# Editing a minibinder against a bacterial PIN domain-containing protein

The target was a PIN domain-containing protein from bacteria.

Target sequence: MPDPHPLVLILDASCLLNLYATGRFGEILVVSLYRFAVADYVLDEEALFTLVRESFDGPLERAPVDLRPFIEDGLVEVMSVESTEEIATFVDLAIQIDDGEAITASLAAHRGCAVATDDRKARRVIAEQAPTVPLVSTLDLLSEWAEASQMSMSELKSVFAAMQTGASYVPGRRDPRFDWWVEVMQEEV

Starting binder, 64 residues: NKEVIKAFPEYQALARRYDALVARGLSARARRLRHEILRQTRDVYKEIKAEELRRYRRLGLPPE

The two are predicted to dock like this:
Amino acid sequence: MPDPHPLVLILDASCLLNLYATGRFGEILVVSLYRFAVADYVLDEEALFTLVRESFDGPLERAPVDLRPFIEDGLVEVMSVESTEEIATFVDLAIQIDDGEAITASLAAHRGCAVATDDRKARRVIAEQAPTVPLVSTLDLLSEWAEASQMSMSELKSVFAAMQTGASYVPGRRDPRFDWWVEVMQEEV
Amino acid sequence: NKEVIKAFPEYQALARRYDALVARGLSARARRLRHEILRQTRDVYKEIKAEELRRYRRLGLPPE
Repeated sequence: MPDPHPLVLILDASCLLNLYATGRFGEILVVSLYRFAVADYVLDEEALFTLVRESFDGPLERAPVDLRPFIEDGLVEVMSVESTEEIATFVDLAIQIDDGEAITASLAAHRGCAVATDDRKARRVIAEQAPTVPLVSTLDLLSEWAEASQMSMSELKSVFAAMQTGASYVPGRRDPRFDWWVEVMQEEV
Repeated sequence: NKEVIKAFPEYQALARRYDALVARGLSARARRLRHEILRQTRDVYKEIKAEELRRYRRLGLPPE
């Protein structure tokens, strides 16, 4: 196929759960400029469920994450750490950051991919130890999707609320898109 | 760090077991073993770094 070679973006567990919790994961994947990947370790060990309410004011309950449809459709690639070099980078990073973050960053560093992560410490450690790896945030991806899909502020608020409930997502105040989040969440409907 | 990983005796045995499972087409078992290999390698490396830090403290040196 003569298609361009879009940059592969490897999702850490948090970003994966954030996007999945929106209820719009498939839409986000289709319109994105990235090809998406996830480490098998993250799938198997970390990104296992989101939280849902079965009734108004009821308790939050676990709902399993199921990526099989997206993998089968070729929208998400599953990656595995394979080389001694990838293991070595993983263990160096795992001194400071969680296993899923370290595995994701090691794969990206050795395979020329970007990493999706919101964790401030993970972003700092990756910038220091793997500076060639581009970093992408949850809100970067949602901004791209919202623009491409011409989302109304009312629709976006619904999506952000679902993400906040399902994945406990709230952007940090230092997020470049923090003001956008606040503006959307203040939308009156 | 590559040299530490290769010298870890349990790693060589685990890597051989992984290769054997792959050769037999037992991909689900191989995948689970790969996760365990990663965790064990991480744990060994963390203990090496922790011991290095304890040594620096005993000598009054700043950690590296």

The site was mostly helical. It combined acidic target residues (D40, D44, E45, D92, D99) with nonpolar ones (V81, I87, A88, F90, V91, A94, I95), and the starting binder met it mainly through helix 3. All structures and changes in binding here were predicted, not measured. Each mutant was built on and compared with the baseline, the best design up to that point.

## 1. N1K and R31N

Given N1K and R31N, the model expected diminished binding. At the binder's N-terminus, K1 gained contact with target A88 and a salt bridge to D92. In helix 3, however, R31 had formed salt bridges with target D40 and D44, which the shorter, neutral N31 only grazed. That loss may have outweighed the gain, though the edits were not separated. Neither was kept.

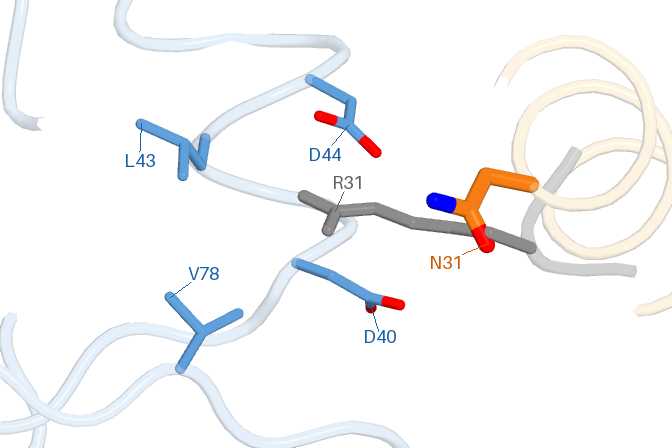
R31N near target D40 and D44, with the old side chain gray, the new one orange and target residues blue. In every panel, a dashed line is a polar contact in that particular model; a bond that most other predictions lack is treated as absent in the text.

## 2. R34D

With R34D, predicted binding weakened sharply. R34, in helix 3, had only brushed target V81 and E82, yet the mutant could not be placed reliably. A new negative charge was plausibly repelled by this acidic surface.

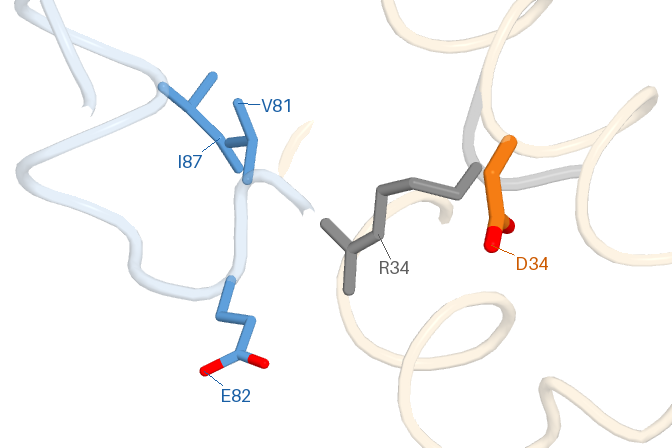
R34D beside target V81, E82 and I87.

## 3. R42Y

Swapping in R42Y left a much weaker binder in the prediction. From helix 3, R42 had lain against target F90 and A94 while pairing with D99. The mutant had no dependable pose, perhaps because tyrosine cannot reproduce arginine's flexible stem and positive tip.

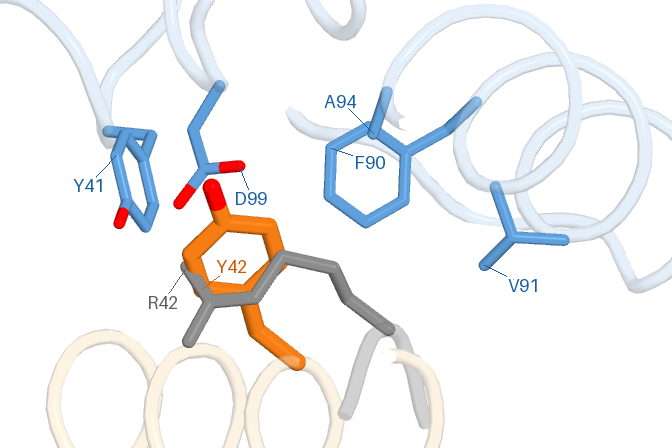
R42Y laid onto the earlier design's pose, near target F90, A94 and D99.

## 4. Y45F

Predicted binding with Y45F improved. Y45, in helix 3, had touched target V91, D92 and I95 and hydrogen-bonded to D92, whereas F45 kept only V91. Elsewhere some contacts lapsed, but binder I5 shifted onto target V91 and D92, and binder Y11 gained a hydrogen bond to the target's T84 backbone. Removing the hydroxyl may have let the helices settle more favorably. This mutant became the baseline.

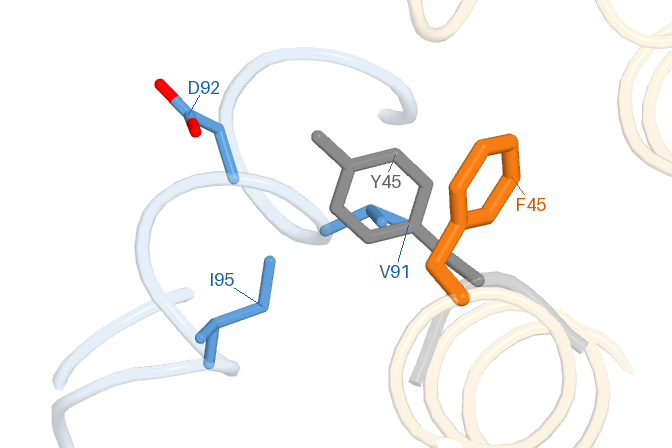
Y45F beside target V91, D92 and I95.

## 5. I5R

Given I5R, the model expected reduced binding. I5, in helix 1, had rested on target V91 and D92. R5 found no lasting partner despite the nearby acid, and binder Y11 lost its hydrogen bond to target T84. A compact nonpolar side chain seemed to fit better, and I5 stayed.

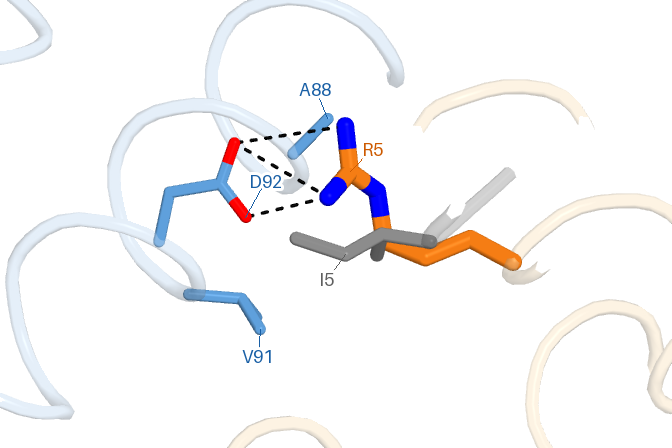
I5R near target A88, V91 and D92.

## 6. R31Y

With R31Y, computed binding fell steeply. The baseline's R31 had paired with target D44, while the mutant's placement was uncertain. Both replacements tried here removed a positive charge, suggesting that this acidic patch favored one.

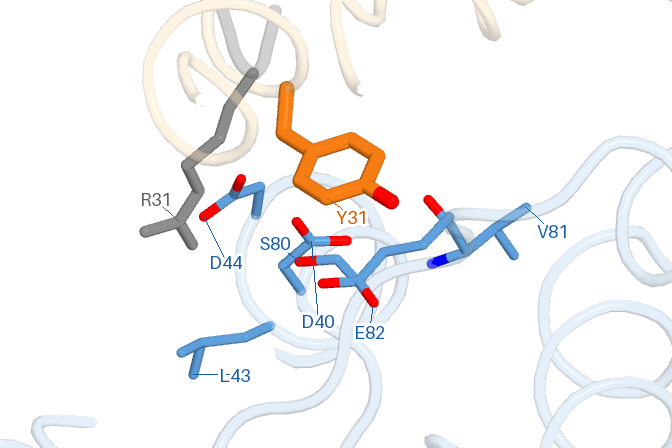
R31Y laid onto the earlier design's pose, near target D40 and D44.

## 7. K2T and L38Y

Swapping in K2T and L38Y gave a far weaker predicted binder. K2, in helix 1, had touched target A88 and T89, and L38, in helix 3, had nestled against target I87 and F90. No trustworthy pose emerged. Tyrosine may have crowded that nonpolar patch, but its effect could not be separated from that of K2T.

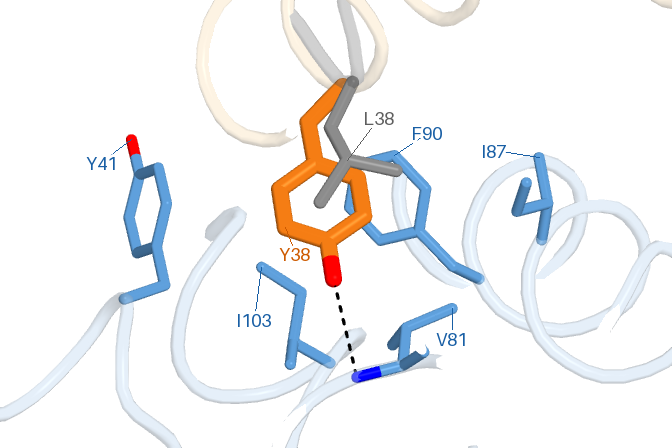
L38Y among target V81, I87, F90 and I103.

## 8. Y11Q and R42K

Modelled binding with Y11Q and R42K worsened greatly. K42 preserved arginine's contacts with target F90, A94 and D99. In helix 2, Q11 lost tyrosine's packing against target I87 and A88 and its hydrogen bond to the T84 backbone, and binder I5 disengaged too. The contacts pointed toward the missing ring, though neither edit was tested alone.

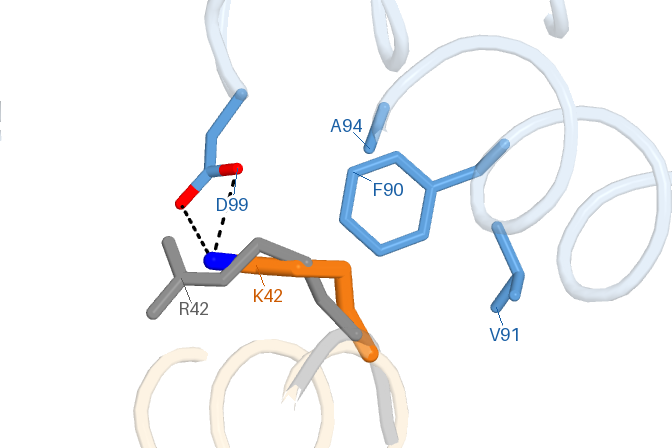
R42K near target F90, A94 and D99.

## 9. F45L

Given F45L, the model expected poorer binding. L45 reached target I95 as well as F45's partner V91, but binder T41 lost its own contact with V91. The flat ring may have seated helix 3 better than the branched chain did. F45 stayed.

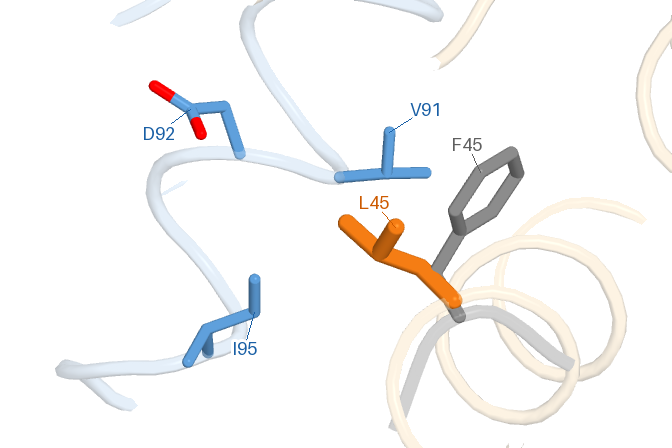
F45L beside target V91, D92 and I95.

## 10. D19E and K49Y

With D19E and K49Y, predicted binding improved. In helix 2, D19 had scarcely reached target E82 and T84, whereas E19, one carbon longer, met T84 and hydrogen-bonded to its backbone. In helix 3, Y49 lay against target I95 as lysine had, possibly offering a broader nonpolar face. Binder K6 also gained a salt bridge to target D92, while binder Y11 replaced I5 against target V91. Neither edit could be credited alone, and both entered the baseline.

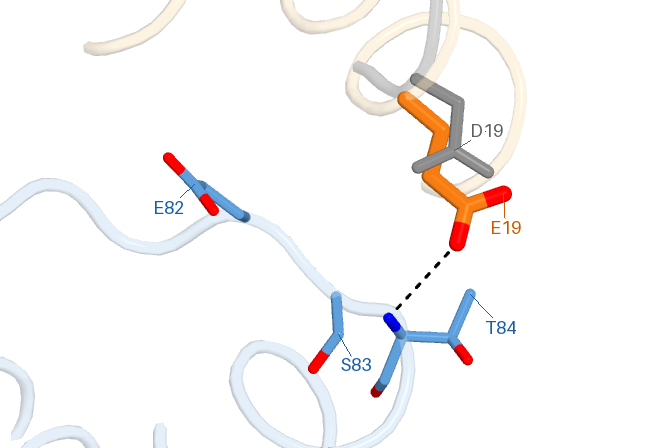
D19E beside target E82, S83 and T84.

## 11. S27G

Swapping in S27G left the binder far weaker in the model. Neither residue at this loop position held a contact with the target, so direct contacts did not explain the result. Glycine's flexibility may have loosened the fold, since binder K6 lost its salt bridge to target D92 and binder Y11 left target V91.

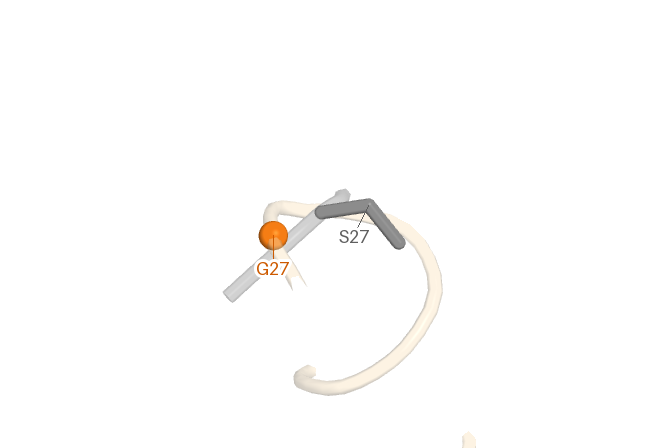
S27G, with no target residue close enough to be drawn.

## 12. K6F

Computed binding with K6F worsened. K6, in helix 1, had touched target A88 and paired with D92. F6 lay against target T84 and I87 instead, and binder Y18 lost its packing and backbone hydrogen bond with target V81. The new contacts apparently did not repay these losses.

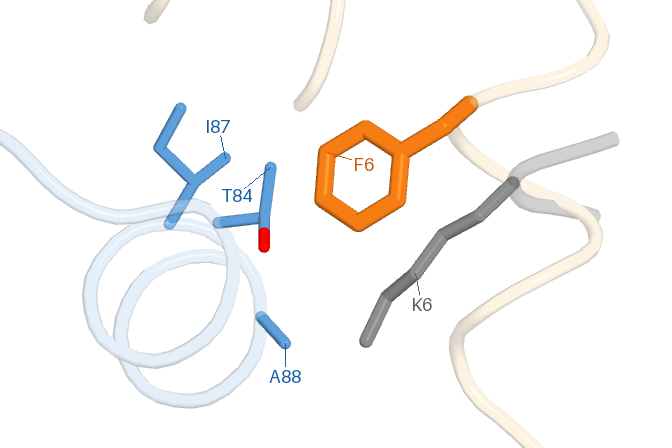
K6F near target T84, I87 and A88, with the old binder laid onto the new pose.

## 13. K46S

Given K46S, the model expected greatly diminished binding. K46, in helix 3, had hydrogen-bonded to the backbone of target A94. S46 made no stable contact, the binder shifted, and its K6 salt bridge to target D92 broke. Lysine's reach probably helped to anchor this end of the helix.

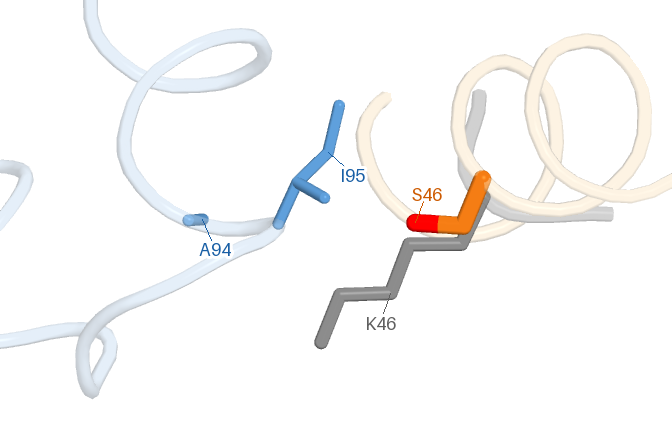
K46S beside target A94 and I95.

## 14. R39Q and K46E

With R39Q and K46E, predicted binding weakened severely. R39, in helix 3, had hydrogen-bonded to target Y41 and paired with E45, while binder K46 had held the target's A94 backbone. The model could not settle on a placement. Removing two positive charges and adding a negative one probably suited the acidic site poorly, though each edit's share was unknown.

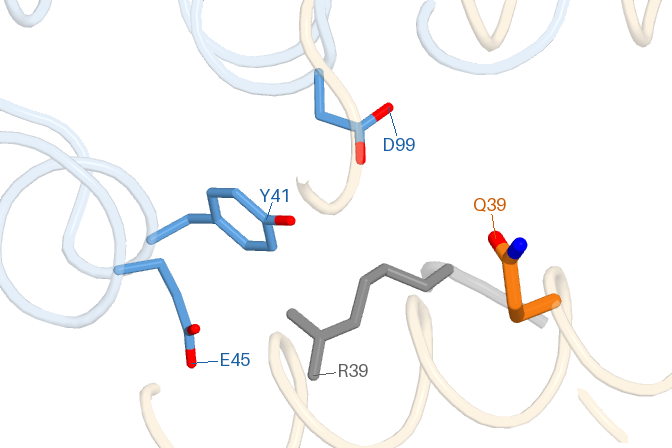
R39Q laid onto the earlier design's pose, near target Y41, E45 and D99.

## 15. A15V

Swapping in A15V gave a stronger predicted binder. A15, in helix 2, had only skimmed target I87, while V15 sat against both T84 and I87. The added methyl groups probably filled a gap, outweighing the packing that binder E19 and R31 lost. The edit was kept.

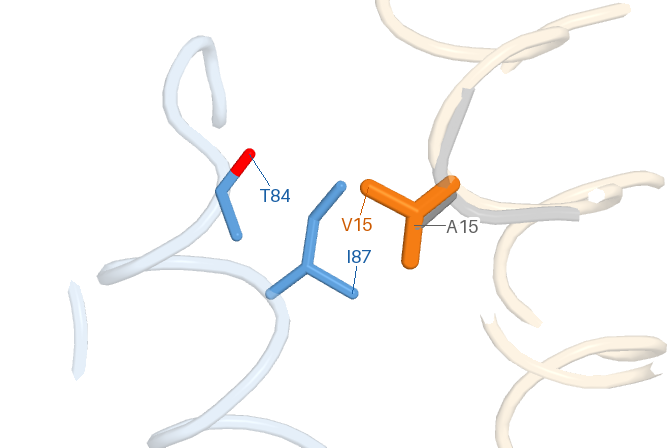
A15V beside target T84 and I87.

## The final design and what the target wanted

The best design carried A15V, D19E, Y45F and K49Y. It was predicted to bind far better than the start, with a confidently modelled interface.

Final sequence: NKEVIKAFPEYQALVRRYEALVARGLSARARRLRHEILRQTRDVFKEIYAEELRRYRRLGLPPE

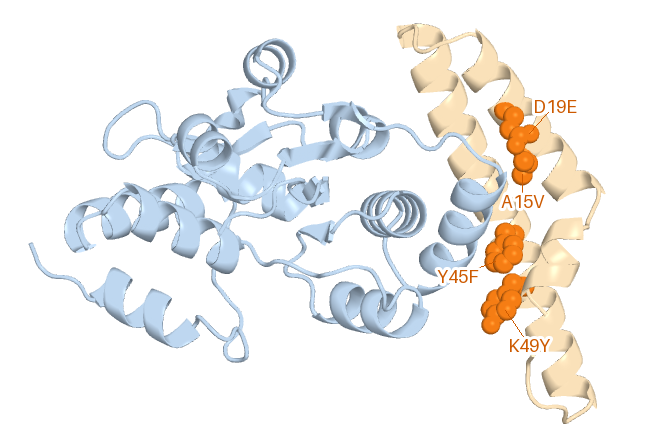
The final complex, with the target pale blue, the binder pale orange and side chains that differ from the start as orange spheres.

The predictions favored long, positive side chains along binder helix 3. R31, R34, R39 and R42 paired with target D44, D40, E45 and D99, respectively, and K46 reached the target's A94 backbone. Binder H35, never edited, hydrogen-bonded to target D44, and K6 in helix 1 paired with target D92.

Over the nonpolar surface, they favored aromatic rings at binder Y11, F45 and Y49, covering target V91 and I95, with phenylalanine preferred to tyrosine or leucine at 45. Smaller nonpolar residues fitted elsewhere, with binder V15 against target I87 and binder L38 against target V81 and F90. Binder E19 added hydrogen bonds to target T84. The evidence for positions 11, 19, 38, 39 and 49 came only from paired edits.

The predictions disfavored removing or reversing the positive charges that faced the target's acids, placing arginine at binder position 5, shortening K46 to serine, and putting glycine in the loop at 27, even though that position made no steady contact with the target.